Biochemist: The target is Protein S100-A4, with this sequence: MARPLEEALDVIVSTFHKYSGKEGDKFKLNKTELKELLTRELPSFLGKRTDEAAFQKVMSNLDSNRDNEVDFQEYCVFLSCIAMMCNEFFEGCPDKEPRKK

The starting design is an 84-residue minibinder: SNMEQEIIIVAAILLLMVINLEDRLRENPGSRRVRREIRRDVRSVKRYLRKLRRKAKRSGVYTDEVRSAIDETMREANELEAAA

Backbone model:
């Protein structure tokens, strides 16, 4: 039985490949694949509809080698940014209960 | 630098979150619970943006690009806070 943190790591990896394996380079996320990942996997944080201008700013800064794709390392940077923001929101919550739906 | 890039990415992700909160407010115009949650979340966004600005200044990466990214998100956050 995997520990919860080990399961979380497995989910991080499998989620990347679920979307990167759809087309093109199967080990990188193109713009469409990343947007789909965000809308389907992180709707509580980023909504179901993604503003194109803001999303493009995220994409252009994650894509450090300017190939219009996001590799696994860049995806992990993105997730770490989300995790840090979640931690900030948790510290700012007076009752400290997990956010529901 | 890597730190400069990270700060810009975080500012952009916070902008996505603010826009999502704007959508929630628009979709729930009469909900006091939603407005209260939005005000709480906007304050958290602003607090984190101030931390990013301080980090950029202390680390010597407070470039025009970093400043612009933080200022853009802060402006949207302030407008949302006023609307909520």
């Amino acid at each position: 039985m995997a520990r919860p943190l080990e399961e979380a790591l497995d989910v991080i990896v499998s989620t990347f490949h679920k979307y990167s394996g759809k087309e093109g380079d199967k080990f990188k996320l193109n713009k469409t694949e990343l947007k789909e990942l965000l809308t389907r996997e992180l709707p509580s944080f980023l909504g179901k509809r993604t503003d194109e201008a803001a999303f493009q700013k995220v994409m252009s800064n994650l894509d450090s080698n300017r190939d219009n794709e996001v590799d696994f390392q860049e995806y992990c940077v993105f997730l770490s940014c989300i995790a840090m923001m979640c931690n900030e929101f948790f510290e700012g919550c007076p009752d400290k209960e997990p956010r529901k739906k | 630098s890597n730190m400069e890039q990270e700060i810009i990415i975080v500012a952009a992700i916070l902008l996505l979150m603010v826009i999502n909160l704007e959508d929630r407010l628009r979709e729930n115009p009469g909900s006091r619970r939603v407005r209260r949650e939005i005000r709480r979340d906007v304050r958290s966004v602003k607090r984190y943006l101030r931390k990013l600005r301080r980090k950029a200044k202390r680390s010597g990466v407070y470039t025009d690009e970093v400043r612009s990214a933080i200022d853009e998100t802060m402006r949207e956050a302030n407008e949302l806070e006023a609307a909520a």

Where do they meet?

Structural biologist: Every structure and outcome here is computed, with nothing measured at the bench. The binder's first helix lies along a largely helical, hydrophobic target surface that includes L46, A54, V58, L62, F78, C81, M85 and F89. Its second helix meets target M85, E88 and F89, and its third pairs binder E72 with target K57.

Biochemist: Each step is compared with the parent sequence, meaning the best design so far. What does the swap R47->M do?

Structural biologist: Binder R47, on the second helix, only grazes target G92. The variant ranks about level with the parent sequence. Methionine grazes G92 too, and binder Y48 picks up target F89. Position 47 is probably too peripheral for its charge to matter, and arginine stays.

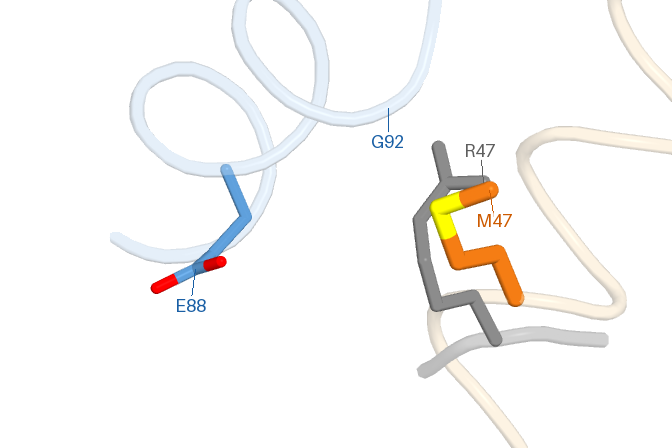
R47->M is shown near target E88 and G92, with the old side chain gray, the new one orange and target residues blue. In every panel, a dashed line is a polar contact in that particular model; only those that persist from model to model count as bonds in the text.

Biochemist: And Q5->T, early in the first helix?

Structural biologist: Binder Q5 brushes target N61 and S64. Computed binding is essentially unchanged. The shorter threonine brushes only N61, which suggests that these glancing contacts contribute little. Glutamine remains.

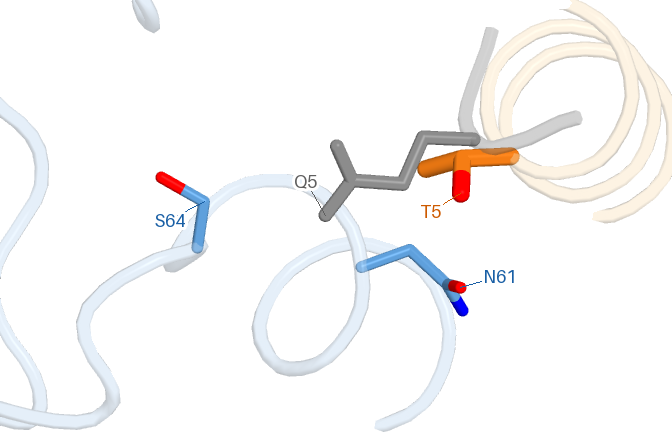
Q5->T is shown with target N61 and S64.

Biochemist: What about L16->F?

Structural biologist: Binder L16, midway along the first helix, nestles against target L46, A54 and V58. The two versions score about alike. Phenylalanine keeps those partners and adds target F55, so the patch seems to accept a larger hydrophobic group without rewarding it. Leucine stays.

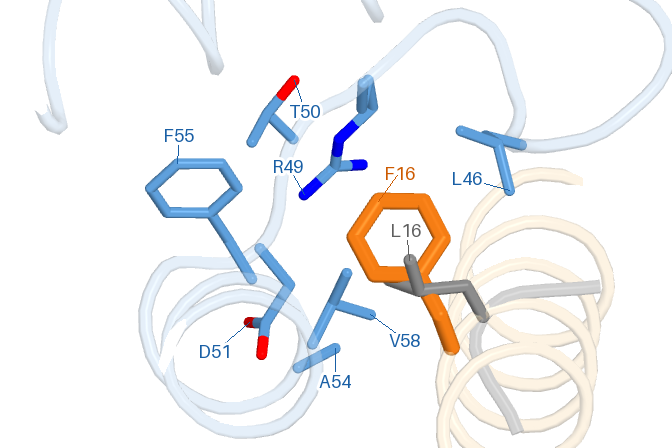
L16->F is shown among target L46, A54, F55 and V58.

Biochemist: How does L16->K compare?

Structural biologist: It replaces the same leucine against target L46, A54 and V58. Predicted binding is weaker, and the swap is dropped. The complex is too uncertain to describe new contacts, but burying a charge among nonpolar side chains is a likely cost.

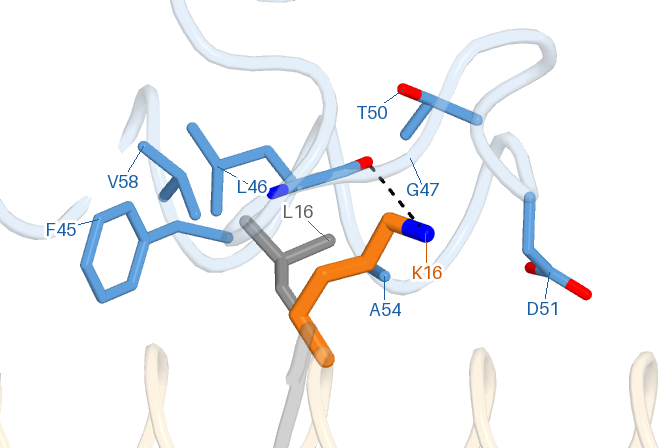
L16->K is shown with target residues including L46, A54 and V58.

Biochemist: What happens a turn further along, with N20->V?

Structural biologist: Binder N20 rests against target L46. This variant scores below the parent sequence, so asparagine stays. No reliable binding arrangement emerges, which leaves the cause open. Valine may miss having an amide to offer the backbone where a target helix gives way to a loop.

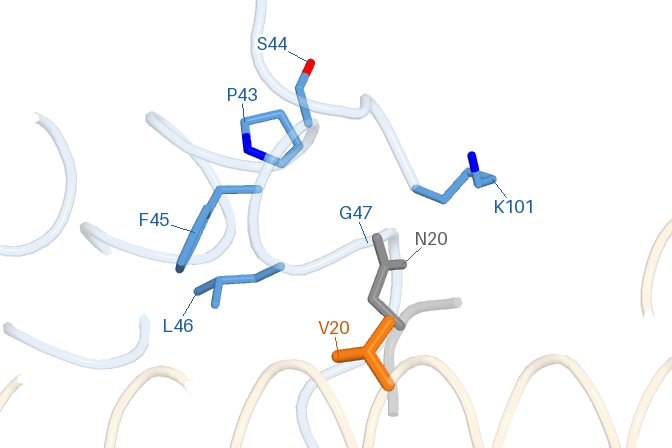
N20->V is shown beside target S44, F45, L46 and G47.

Biochemist: And S44->K, on the binder's second helix?

Structural biologist: Binder S44 sits against target F89. The ranking hardly moves. Lysine makes only glancing contact with the ring, so close packing by this serine appears dispensable. The swap is not carried forward.

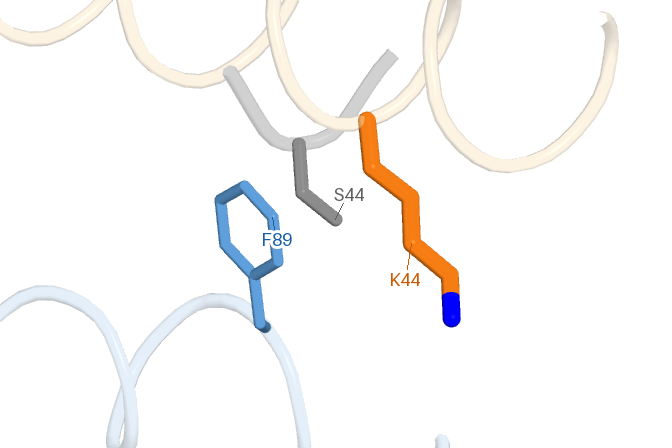
S44->K is shown next to target F89.

Biochemist: What does R24->V change?

Structural biologist: Binder R24, late in the first helix, has no persistent target partner. Predicted binding stays about the same. Valine finds no partner either, as expected for a position outside the interface, and arginine remains.

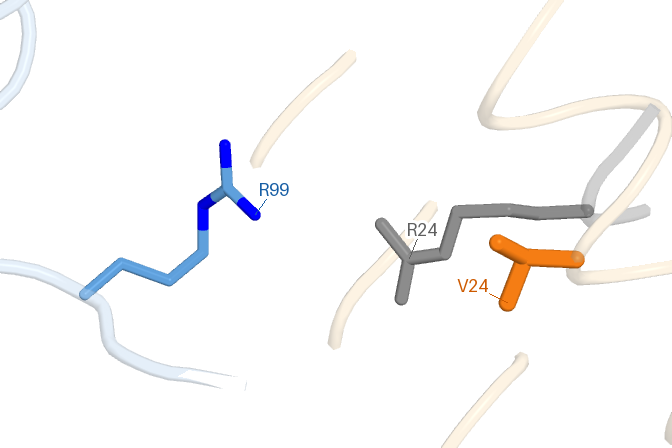
R24->V is shown with target R99.

Biochemist: How about V10->D?

Structural biologist: Binder V10, on the first helix, touches target C81. Computed binding goes up, and this becomes the parent sequence. Aspartate lies against target M85 instead. Binder M17 gains target L46, and binder N20 forms a hydrogen bond to the backbone of target S44, while binder L16 loses target V58. Aspartate shows no charge partner, so the benefit may come from a small resettling of the helix.

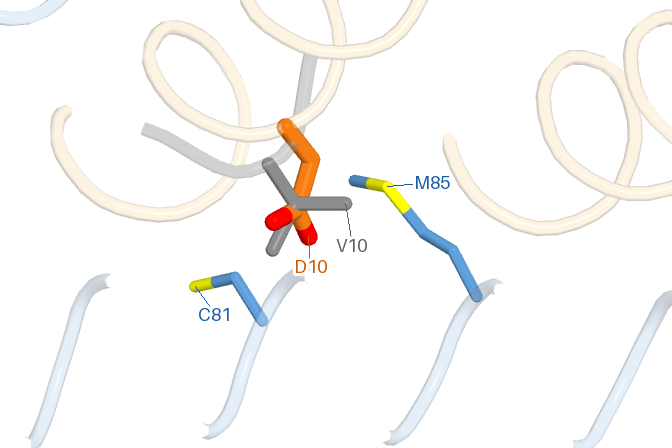
V10->D is shown with target C81 and M85.

Biochemist: What comes of Y48->A?

Structural biologist: Binder Y48, on the second helix, lies across target M85 and E88. The alanine variant ranks worse and is set aside. It retains only E88, and binder I13 also loses target M85, although binder I9 gains target C81. The ring probably supplies cover for M85 that a methyl group cannot.

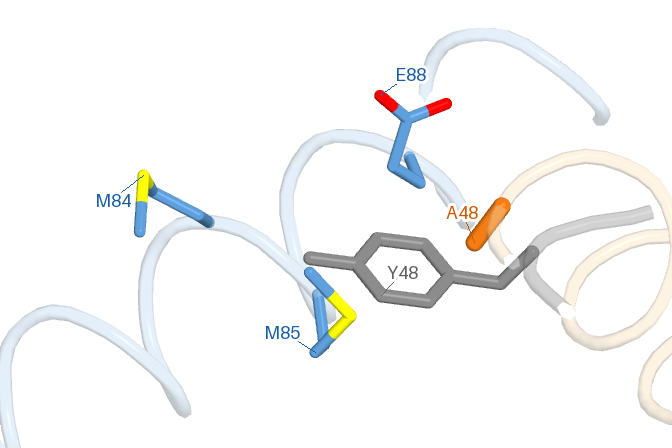
Y48->A is shown beside target M84, M85 and E88.

Biochemist: And I19->K?

Structural biologist: Binder I19, on the first helix, leans on D51 in a target loop. Lysine scores above the parent sequence and is carried forward. It still contacts D51, and binder L16 gains target F55. A positive side chain plausibly suits an acidic neighbor better than a purely hydrophobic one does, though no salt bridge is predicted.

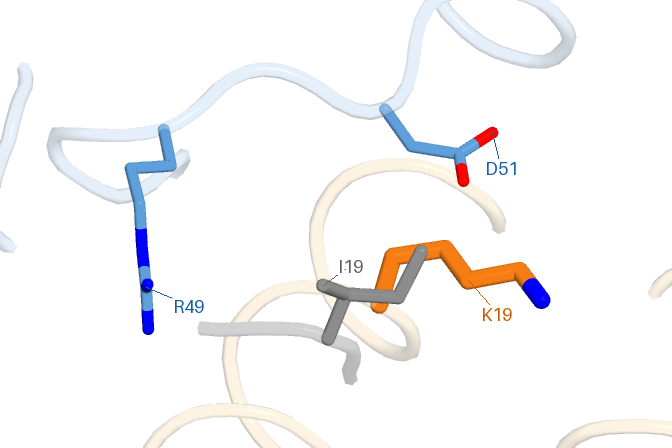
I19->K is shown near target R49 and D51.

Biochemist: Where does Y48->P land?

Structural biologist: The binder's tyrosine again starts against target M85 and E88. Computed binding goes down sharply, so tyrosine stays. Proline scarcely reaches either residue, though binder I13 adds target C81. Besides removing the ring, proline lacks the backbone hydrogen that a helix uses for bonding, so it may distort the second helix.

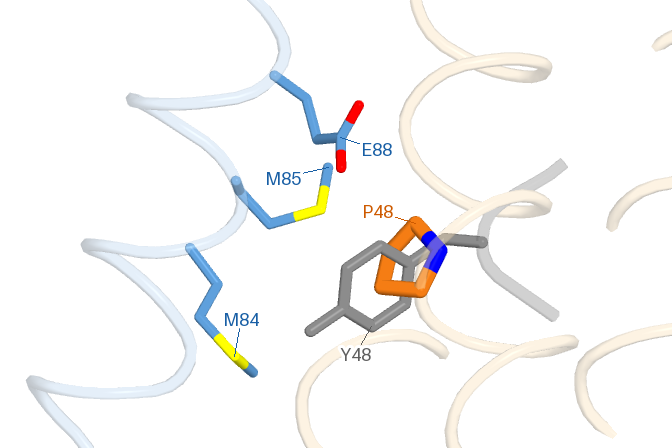
Y48->P is shown with target M84, M85 and E88.

Biochemist: What about L14->I?

Structural biologist: Binder L14, on the first helix, contacts target M85. The variant ranks worse, and leucine is retained. Isoleucine still touches M85, but binder D10 and I13 lose it, and I13 also loses target I82. New contacts join binder I13, M17 and D41 to target C81, I82 and F89, respectively. The altered shape seems to redistribute packing, but which change hurts is unclear.

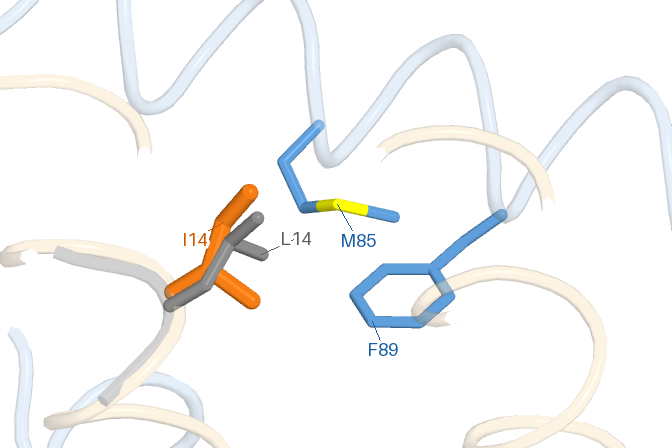
L14->I is shown beside target M85 and F89.

Biochemist: How does N20->E fare?

Structural biologist: In the current parent sequence, binder N20 hydrogen-bonds to the backbone of target F45 and touches target L46 and G47. With glutamate, predicted binding is weaker. It lies along target S44, F45, L46 and G47 but makes no hydrogen bond. Asparagine can donate one, unlike glutamate or valine, which could explain both results here. Asparagine stays.

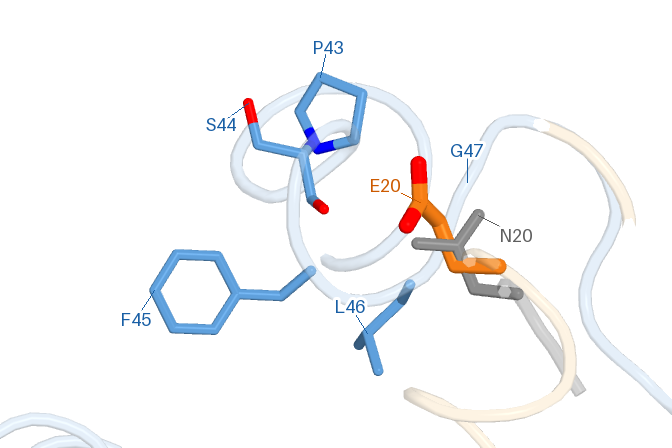
N20->E is shown along target S44, F45, L46 and G47.

Biochemist: And A12->E?

Structural biologist: Binder A12, on the first helix, tucks against target K57 and V58. The swap scores below the parent sequence and is dropped. Glutamate keeps K57 and hydrogen-bonds to target N61, but gives up V58. Binder I8 loses target N61, while binder I13 trades target I82 for V58 and C81. A long, charged side chain probably fits this close approach poorly, even with a new hydrogen bond.

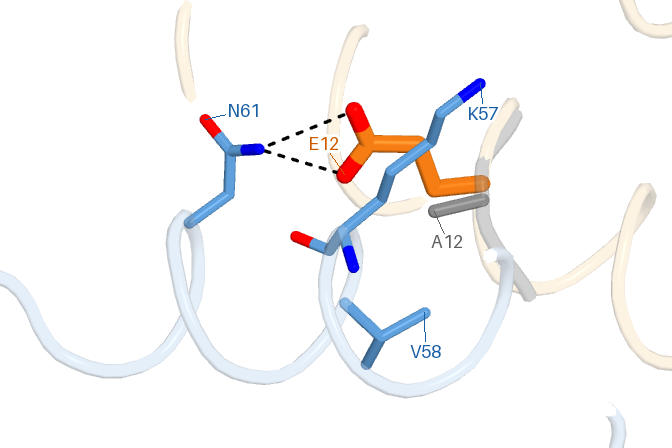
A12->E is shown with target K57, V58 and N61.

Biochemist: What does I9->L do?

Structural biologist: Binder I9, on the first helix, meets target N61 and L62. Predicted binding is stronger, and leucine joins the parent sequence. It keeps both partners and adds target V58 and C81, while binder I13 shifts from target I82 to C81. Leucine branches farther from the backbone, which may help it span the two target helices.

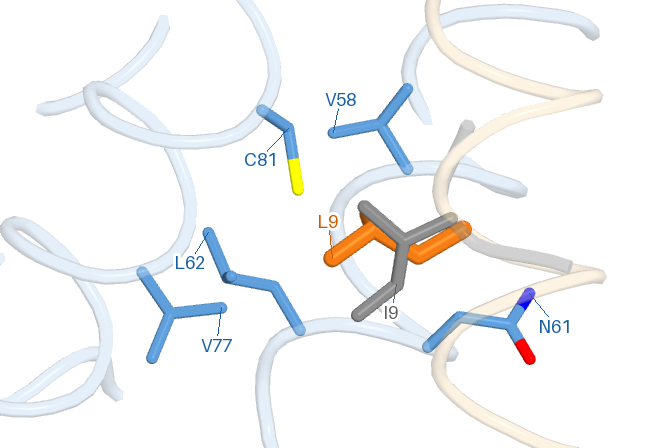
I9->L is shown among target V58, N61, L62 and C81.

Biochemist: What happens with L16->N?

Structural biologist: Binder L16 now contacts target L46, A54, F55 and V58. Computed binding goes down, so leucine stays. Asparagine touches L46 and A54 and hydrogen-bonds to the backbone of A54 and F55, but loses V58. Binder N20 gains a hydrogen bond to the target S44 backbone, and binder I13 loses target C81. Taken with lysine and phenylalanine, this suggests that position 16 needs hydrophobic bulk more than polar bonds.

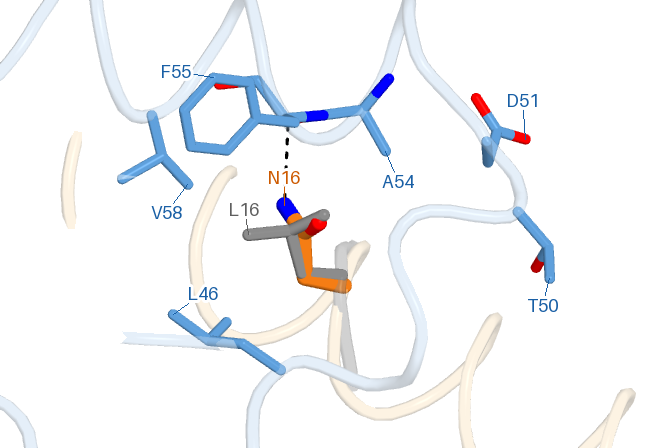
L16->N is shown among target L46, A54, F55 and V58.

Biochemist: And L14->V?

Structural biologist: Binder L14 now touches target M85 and F89. Valine ranks about even and is not adopted. It keeps only M85. Binder D10 moves from target M85 to C81, binder M17 moves from target F89 to I82, and binder I13 loses M85, while binder N20 bonds to the target S44 backbone. Valine and isoleucine both branch near the backbone and both cost neighboring M85 contacts, so neither feature explains their different outcomes.

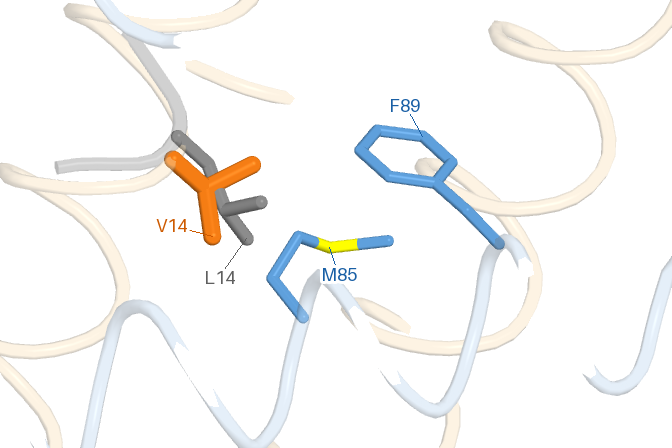
L14->V is shown with target M85 and F89.

Biochemist: How does D10->Q compare?

Structural biologist: Binder D10 rests on target M85. Computed binding holds steady, and aspartate remains. Glutamine reaches both C81 and M85 on the target, and binder K51 gains contact with target E88. A negative charge therefore seems unnecessary at position 10, where either polar residue serves.

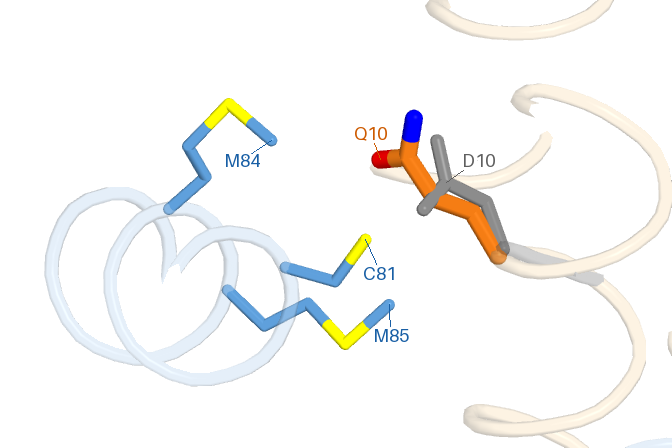
D10->Q is shown near target C81, M84 and M85.

Biochemist: What about Y48->E?

Structural biologist: Binder Y48 still covers target M85 and E88. The variant scores far below the parent sequence and is rejected. Glutamate loses M85 and sits against E88, bringing like charges together. Repulsion on top of lost packing probably explains why the drop is larger than with alanine.

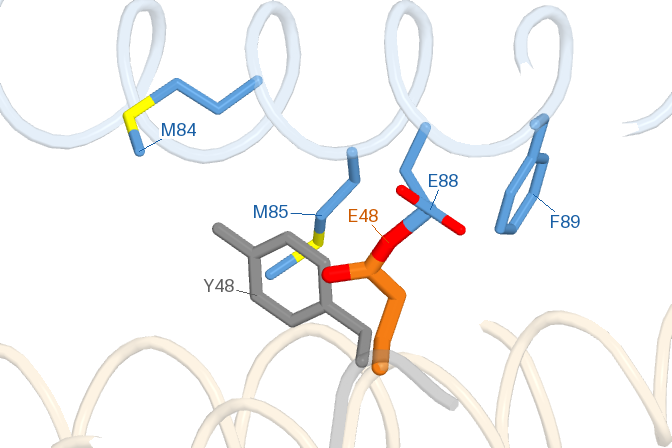
Y48->E is shown with target M84, M85, E88 and F89.

Biochemist: Which design ranks best overall?

Structural biologist: The one carrying I9->L + V10->D + I19->K, which ranks far better than the start and has a confidently predicted interface. Its sequence is: SNMEQEIILDAAILLLMVKNLEDRLRENPGSRRVRREIRRDVRSVKRYLRKLRRKAKRSGVYTDEVRSAIDETMREANELEAAA

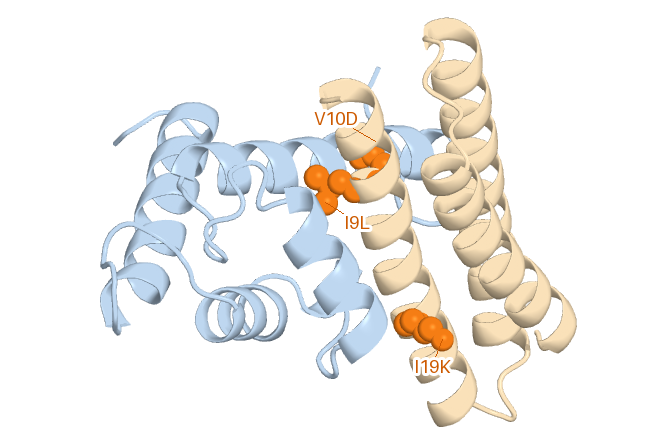
The whole final complex is shown with the target pale blue, the binder pale orange and side chains that differ from the start as orange spheres.

Biochemist: What does this target want from a binder?

Structural biologist: The predictions favor a hydrophobic face on the first helix. Leucine at binder position 9 spans target V58, L62 and C81, a small alanine suits position 12, and leucine or phenylalanine at 16 covers target L46, A54, F55 and V58. Leucine or valine serves at binder position 14. Binder I13 and M17 extend this face over target F78, M85 and F89, though no swap tests them.

Around that core, they favor polar binder residues: aspartate or glutamine at 10, lysine at 19 beside target D51, and asparagine at 20 near the target backbone. On the second helix, they favor tyrosine at 48 over target M85 and E88. The swaps at binder positions 5, 24, 44 and 47 make little difference.

They disfavor lysine or asparagine at binder position 16, glutamate at 12, isoleucine at 14, and valine or glutamate at 20. Losing the tyrosine at 48 weakens predicted binding each time, most of all when proline enters the helix or glutamate faces target E88.